Changing a nanobody against an HMA domain-containing protein

The target is an HMA domain-containing protein from Prolixibacteraceae: MKTSLLLSLFILIAVACNQKDTKTAPEKAVADIELVYHVEGMTCDHCEMSIQKGVNELEGIAEVQANHEDSTTRVVYNPSVTDPGKIMAAIEKRGYRVVK

The starting nanobody, numbered sequentially along its chain, is: QVQLQESGGGLVQAGGSLRLSCAASGSNSFIWAIGWYRQAPGKEREQVAGIFGSGIIEYADSVKGRFTISRDNDTVYLQMNSLKPEDTAVYYCAAESLDTAGGLEDIRYWGQGTQVTVSS

Here is the predicted structure of the unmutated complex.
């Protein structure tokens, strides 16, 4: 990355341009996201544990809490690593249905 | 606990068909996957097909298009068509269940296995 070579260009763009040609790494520090899924089919504590185990097998999961009393599964995840579709698939693989 | 009993193995000529059955008994409320593995002599046991959740199905690439897994209540079937000598193995039924007695680990239960031999 040639940061010194870009100083003059940097001035022209009024600084908003951070041309960090980056060594493949770093501009990816993204905050974790919280989602709450509505999940049908949970009738007991074993259902909650099964969902939580399935979701925790994904990379990028900071927290998961399934609650059969209100039919929710709350997930905190790193969006650089995983996504809501993969999380939904993990829940459904355990035998429960995610509704919109 | 979960008990699994396989049946339907045997000797068949290449190009032939067999249908394996796996009868499951015990508590099904804790089982979240059930399916088939196989092990040829001197090889590691490999997954062949599985049913996950209420209906998600997965196959090993080596059997796609030839094998079909299905479920009828407490019995899981593997229809094996276009059999090849390479399919010769002991076939095991397996079920995945959540361990309720410990650290919330998944436990895999195994049947005793049924031999499938495909002759050329």
């Amino acid at each position: 990355m040639k940061t010194s070579l870009l100083l003059s260009l940097f001035i022209l763009i009024a600084v908003a341009c951070n041309q960090k040609d980056t060594k493949t790494a770093p501009e990816k520090a993204v905050a974790d996201i919280e989602l709450v899924y509505h999940v049908e089919g949970m009738t007991c504590d074993h259902c909650e544990m099964s969902i939580q185990k399935g979701v925790n097998e994904l990379e990028g999961i900071a927290e998961v809490q399934a609650n059969h009393e209100d039919s929710t599964t709350r997930v905190v995840y790193n969006p650089s690593v995983t996504d809501p579709g993969k999380i939904m698939a993990a829940i459904e693989k355990r035998g429960y249905r995610v509704v919109k | 606990q979960v008990q699994l009993q396989e049946s339907g193995g045997g000797l068949v000529q290449a190009g032939g068909s067999l249908r394996l059955s796996c009868a499951a008994s015990g508590s099904n409320s804790f089982i979240w996957a059930i399916g088939w593995y196989r092990q040829a002599p001197g090889k590691e046991r490999e997954q062949v097909a599985g049913i996950f959740g209420s209906g998600i199905i997965e196959y090993a690439d080596s059997v796609k298009g030839r094998f079909t897994i299905s479920r009828d209540n407490d019995t899981v079937y593997l229809q094996m068509n276009s059999l090849k000598p390479e399919d010769t193995a002991v076939y095991y039924c397996a079920a995945e269940s959540l361990d309720t007695a410990g650290g919330l680990e998944d436990i895999r239960y195994w049947g005793q296995g049924t031999q499938v031999t495909v002759s050329s």

All structures and binding effects here come from computation, and none has been measured.

The first round changes the binder's Phe52, in CDR2, and Phe52Ile is expected to give a weaker binder than the starting design. The phenylalanine rests against the target's Lys93, whereas the isoleucine variant cannot be placed reliably on the target. A flat ring may suit the long lysine side chain better than a branched group does.

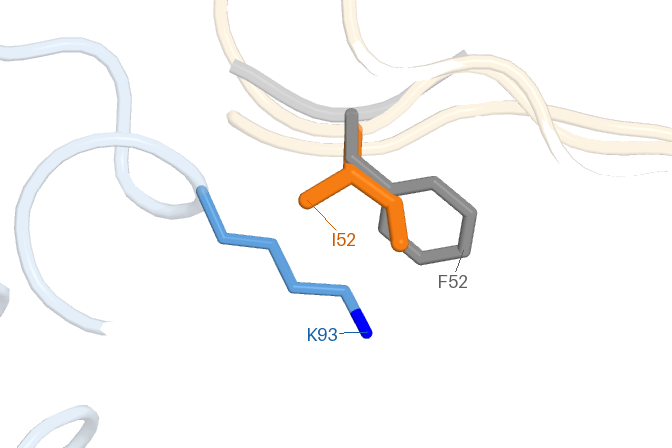
Phe52Ile overlaid on the earlier pose near Lys93, with the old side chain gray, the new one orange and target residues blue. Throughout, dashed lines are the polar contacts of just the one model drawn; the description keeps to bonds found in a majority of the models.

With Asp106Lys in CDR3, predicted binding is reduced. The binder's aspartate forms a salt bridge with the target's Arg94 and lies against its Lys53, although the negative Glu57 is also close. The variant's position is uncertain, but reversing the charge would remove that bridge and put a cation beside two others.

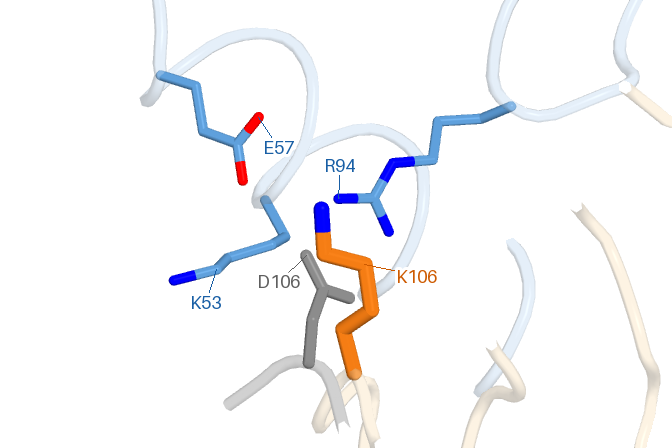
Asp106Lys overlaid on the earlier pose, with the target's Lys53, Glu57 and Arg94.

Gly53Ile, in the binder's CDR2, is predicted to be tolerated, with no real gain. The glycine makes a backbone hydrogen bond with the target's Lys93, while isoleucine only grazes Lys93, Arg94 and Gly95. In exchange, the binder's Ser54 hydrogen bonds to the backbone of the target's Glu92, and its Leu98 and Leu104 reach the target's His46. Gains and losses seem to cancel, and the starting design remains the current lead.

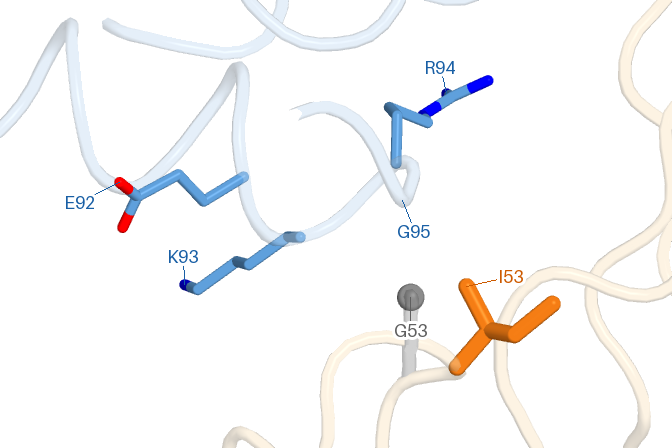
Gly53Ile with the target's Glu92, Lys93, Arg94 and Gly95.

In CDR1, Phe30Tyr leaves predicted binding essentially unchanged. Both rings sit against the target's His46, and tyrosine adds a hydrogen bond to it. That bond may only repay the cost of taking the hydroxyl out of water. The change is not kept.

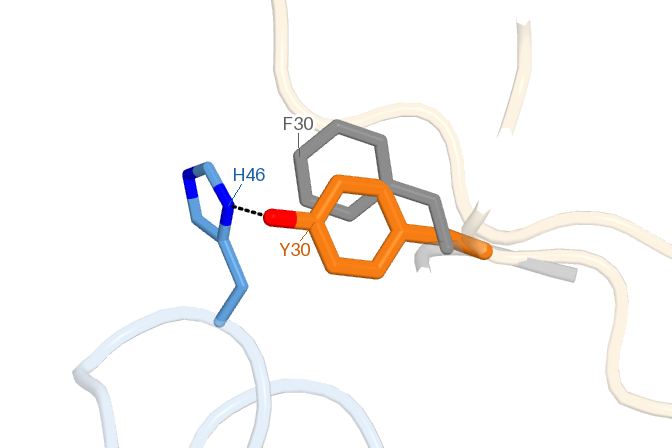
Phe30Tyr beside the target's His46.

Ser97Ala, in CDR3, is predicted to boost binding greatly. Neither side chain makes a lasting contact with the target, so the effect appears indirect. The binder's Phe30 gains the target's Cys47, and its Ser54 hydrogen bonds to the backbone of the target's Gly95. Meanwhile the target's Lys93 loses both the contact with Phe52 and a salt bridge with the binder's Glu58. Removing the hydroxyl may let the loops settle differently. This variant becomes the current lead.

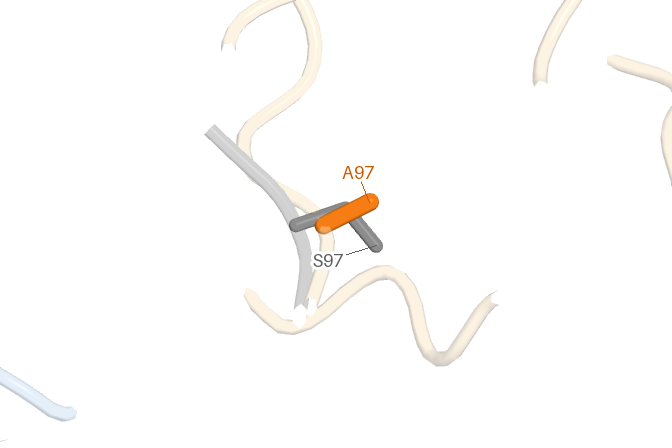
Ser97Ala, with no target residue close enough to draw.

On that background, Asp106Trp is expected to make a much weaker binder. The aspartate still pairs with the target's Arg94 in the current lead, and the tryptophan variant has no dependable docked position. A bulky neutral ring cannot supply the charge and may also crowd the site.

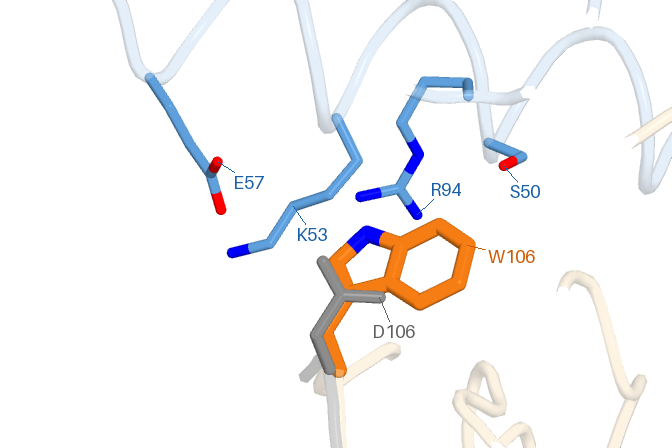
Asp106Trp overlaid on the earlier pose, with the target's Ser50, Lys53, Glu57 and Arg94.

The next round combines Asn28Ile/Gly53Pro/Thr100Ile, one change in each CDR, and is predicted to be very damaging. Of the original binder residues, only Thr100 has a steady partner, the target's His46, and the variant's binding mode is unclear. Proline could distort CDR2 by restricting the backbone, but the three effects cannot be separated.

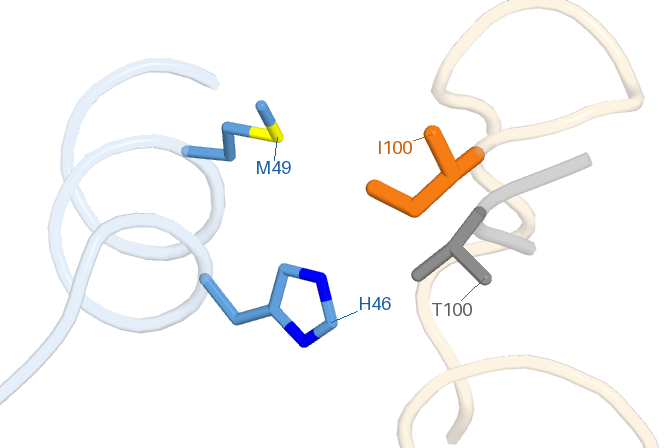
Thr100Ile with the target's His46 and Met49.

Predicted binding is reduced with Leu98Phe/Thr100Ile/Leu104Ile, all in CDR3. Locally, little is lost: Phe98 covers the target's Met49, Ser50 and Lys53 as leucine did, Ile100 keeps His46, and Ile104 meets Met49 more firmly. Further off, however, the binder's Phe30 leaves the target's His46 and Cys47, Ser54 loses its bond to Gly95, and CDR2 returns to the target's Glu92 and Lys93. The combination appears to undo the arrangement that came with Ala97.

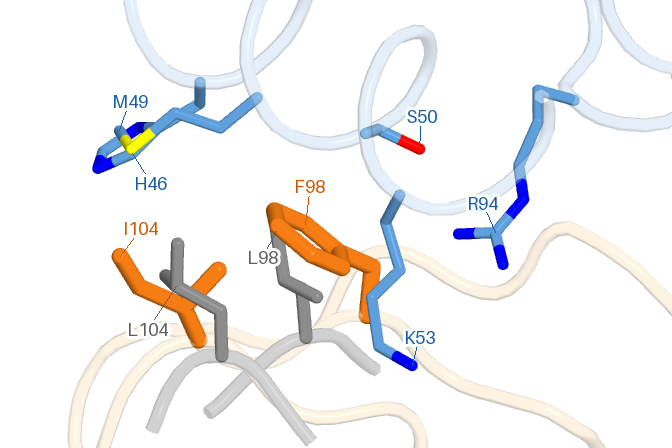
Leu98Phe and Leu104Ile with the target's His46, Met49, Ser50, Lys53 and Arg94.

Leu104Ile by itself is predicted to diminish binding. The binder's leucine only brushes the target's Met49 and Lys53, while isoleucine settles against Lys53. The contacts do not explain why this fares worse.

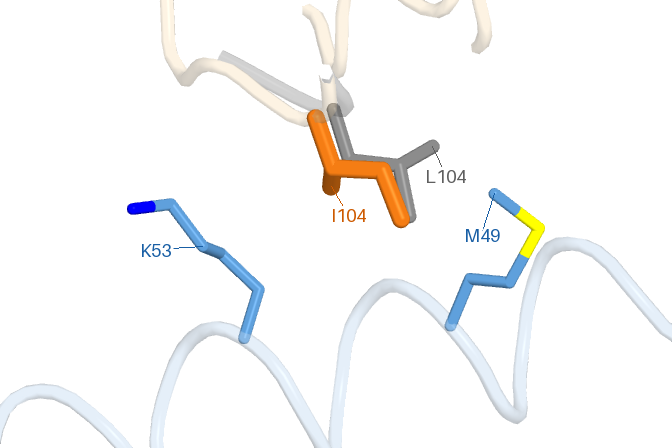
Leu104Ile with the target's Met49 and Lys53.

Asp106Ser is predicted to be very harmful, and the model no longer places the binder with any certainty. Serine is small and polar, so crowding is an unlikely cause. Losing the negative charge that faces the target's Arg94 and Lys53 is the simpler explanation.

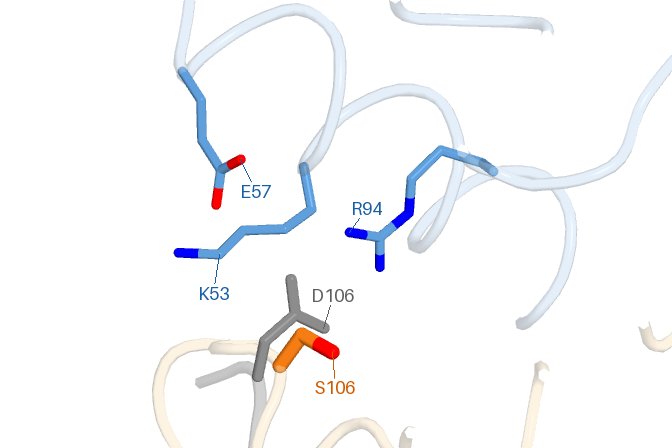
Asp106Ser overlaid on the earlier pose, with the target's Lys53, Glu57 and Arg94.

With Asp106Tyr, predicted binding is sharply reduced, again without a trustworthy pose. Tyrosine can hydrogen bond, but it cannot replace the salt bridge to the target's Arg94. Lysine, tryptophan, serine and tyrosine differ widely, yet all lack the carboxylate, which suggests that this group helps hold the binder in place.

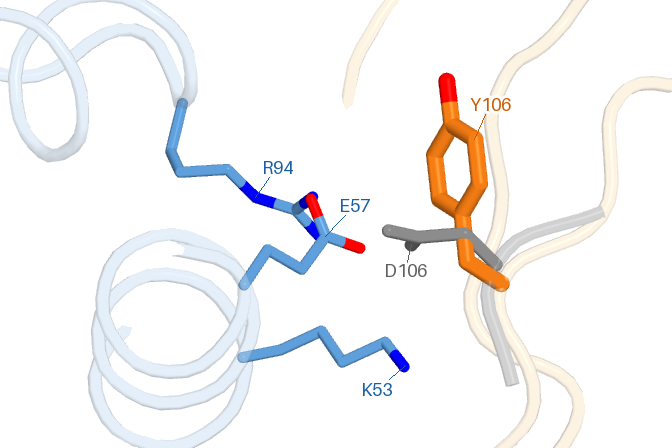
Asp106Tyr overlaid on the earlier pose, with the target's Lys53, Glu57 and Arg94.

Thr100Val is expected to be a weaker binder. Valine has nearly the shape of threonine and still touches the target's His46, but the pose shifts. The binder's Phe30 comes away from the target's His46 and Cys47, Ser54 trades the backbone of Gly95 for that of Glu92, and the binder's Phe52 and Gly53 return to Lys93. The cost probably lies in this wider rearrangement, which resembles the one seen with the triple CDR3 change.

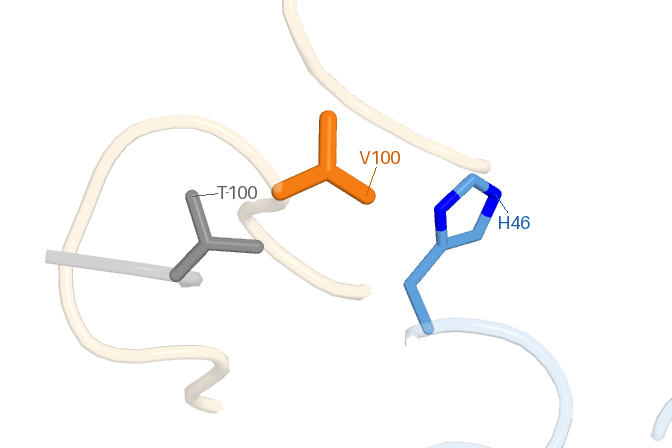
Thr100Val beside the target's His46.

Ile57Thr/Glu58Lys/Thr100Leu is predicted to be advantageous. Binder positions 57 and 58, in CDR2, have no steady hold on the target before or after, and Leu100 takes over the threonine's contact with the target's His46. Leucine reaches further than threonine or valine and may fit better, but the contacts do not show which change is responsible. All three are carried into the current lead.

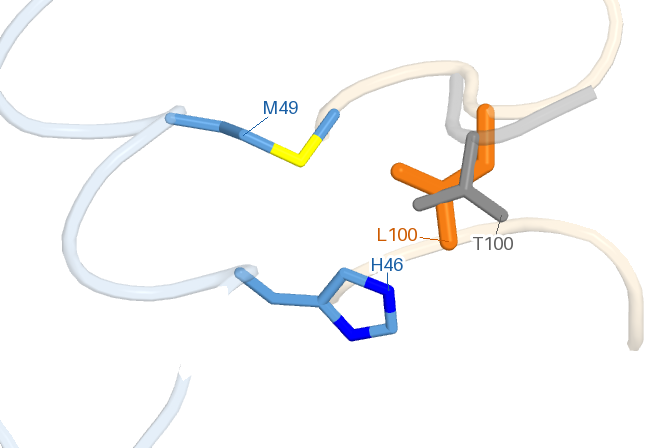
Thr100Leu with the target's His46 and Met49.

Leu100Arg is predicted to diminish binding severely. Where leucine lies against the target's His46, arginine makes only glancing contact with His46 and Met49, and the binder's Leu104 loses Met49 as well. A long, charged side chain seems a poor substitute for compact packing on this patch.

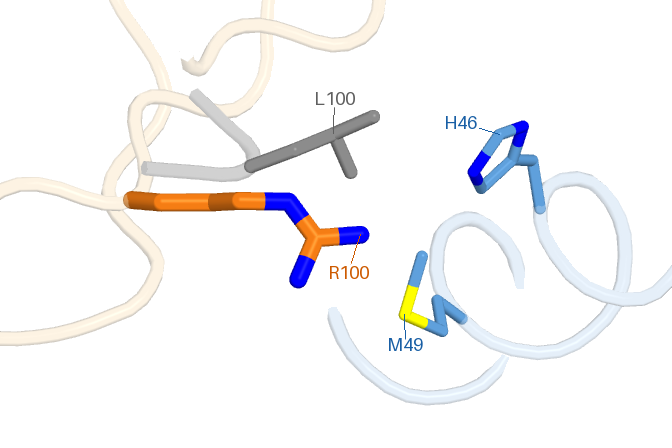
Leu100Arg with the target's His46 and Met49.

Back in CDR1, Phe30Glu is expected to give a far weaker binder. By now the phenylalanine spans the target's His46, Cys47 and Ser50. Glutamate touches His46 and hydrogen bonds to it, but gives up the other residues. As with tyrosine, a hydrogen bond to His46 seems to be worth little, and this time the ring is gone too.

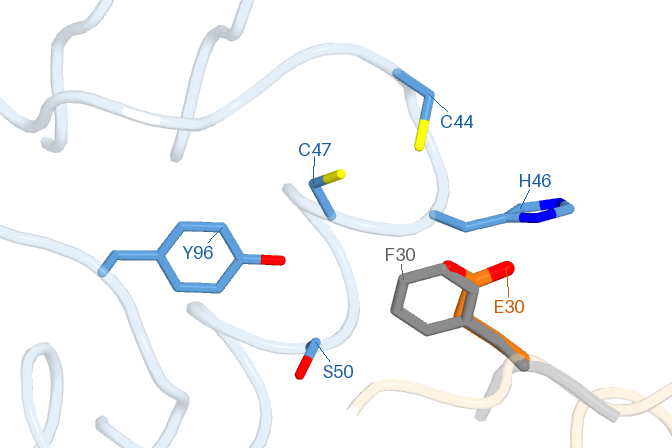
Phe30Glu with the target's Cys44, His46, Cys47, Ser50 and Tyr96.

Phe30Ser is likewise predicted to be highly damaging. Serine keeps the target's His46 but does not reach Cys47 or Ser50. Since serine is uncharged and tyrosine was tolerated earlier, the likely problem shared with glutamate is the loss of a broad aromatic surface.

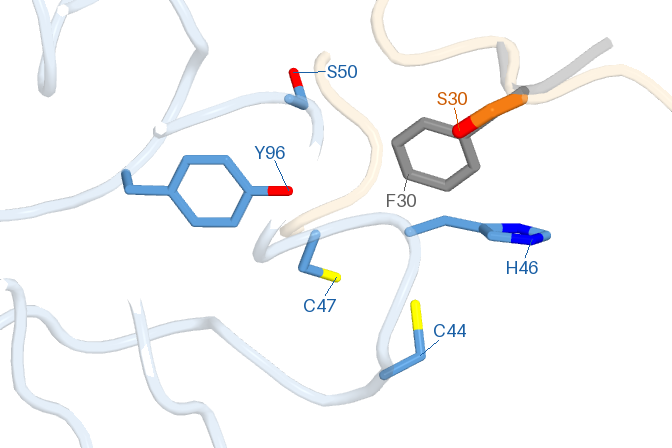
Phe30Ser with the target's Cys44, His46, Cys47, Ser50 and Tyr96.

With Gly53His, predicted binding is improved. The binder's glycine has no steady target contact in the current lead. Histidine lightly touches the target's Thr43, Cys44, Cys47 and Tyr96, and the neighboring binder residue Ser54 now rests against Tyr96. The ring may fill spare room at the edge of the interface. Isoleucine brought no gain here, but it was tried before Ala97, when this position faced the target's Lys93. His53 joins the current lead.

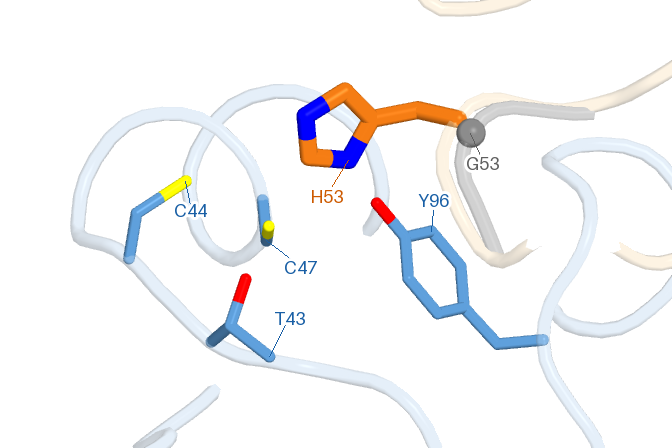
Gly53His with the target's Thr43, Cys44, Cys47 and Tyr96.

Leu100His is predicted to be harmful. The binder's leucine now lies against both His46 and Met49 of the target, and histidine holds on to neither. A new contact between the binder's Leu98 and the target's Ser50 evidently does not compensate. Together with the arginine result, this suggests that leucine's shape and nonpolar surface both matter.

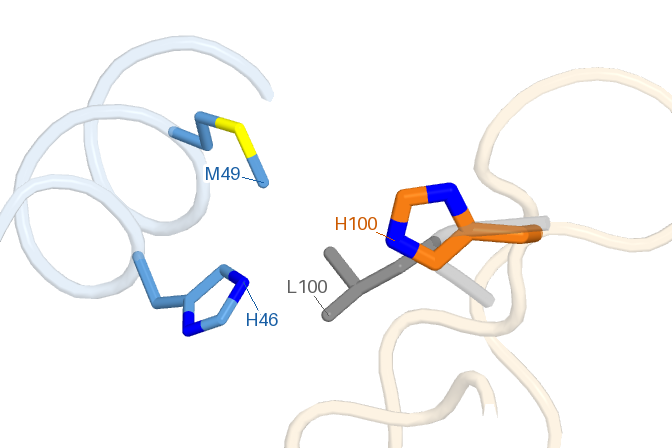
Leu100His with the target's His46 and Met49.

The best design overall carries Gly53His/Ile57Thr/Glu58Lys/Ser97Ala/Thr100Leu. It is expected to be a much stronger binder than the starting nanobody, and its interface is modelled with confidence. Its sequence is: QVQLQESGGGLVQAGGSLRLSCAASGSNSFIWAIGWYRQAPGKEREQVAGIFHSGITKYADSVKGRFTISRDNDTVYLQMNSLKPEDTAVYYCAAEALDLAGGLEDIRYWGQGTQVTVSS

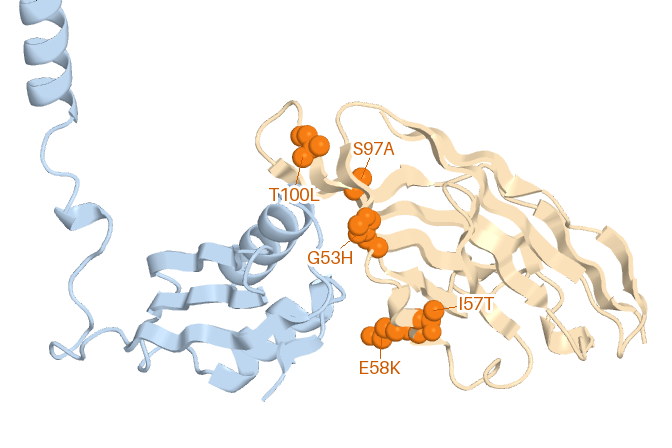
The final complex, with the target pale blue, the binder pale orange and the side chains that differ from the start as orange spheres.

For this target, the predictions favor nonpolar packing around its His46 combined with a negative charge facing its Arg94. Binder position 30 is best served by an aromatic ring, and the final Phe30 covers the target's Cys44, His46, Cys47 and Ser50. Leucine is preferred at binder position 100, against the target's His46 and Met49, with Leu98 alongside on Met49 and Lys53. Asp106 supplies the salt bridge to Arg94 and is favored over every replacement tried, despite the target's nearby Glu57.

Around that core, the binder's Trp32 meets the target's Arg94, Phe52 lies on Arg94 and Gly95, Ser54 bonds to the Gly95 backbone, and Ser54 and Ile56 rest on Tyr96. The predictions also favor alanine at binder position 97 and histidine at 53, though neither makes a firm contact itself. They argue against removing the charge at 106, replacing the ring at 30 with a small or acidic side chain, putting arginine, histidine or valine at 100, and using isoleucine at 52 or 104. They also disfavor changes that pull Phe30 off His46 and Cys47 while drawing CDR2 back toward the target's Lys93.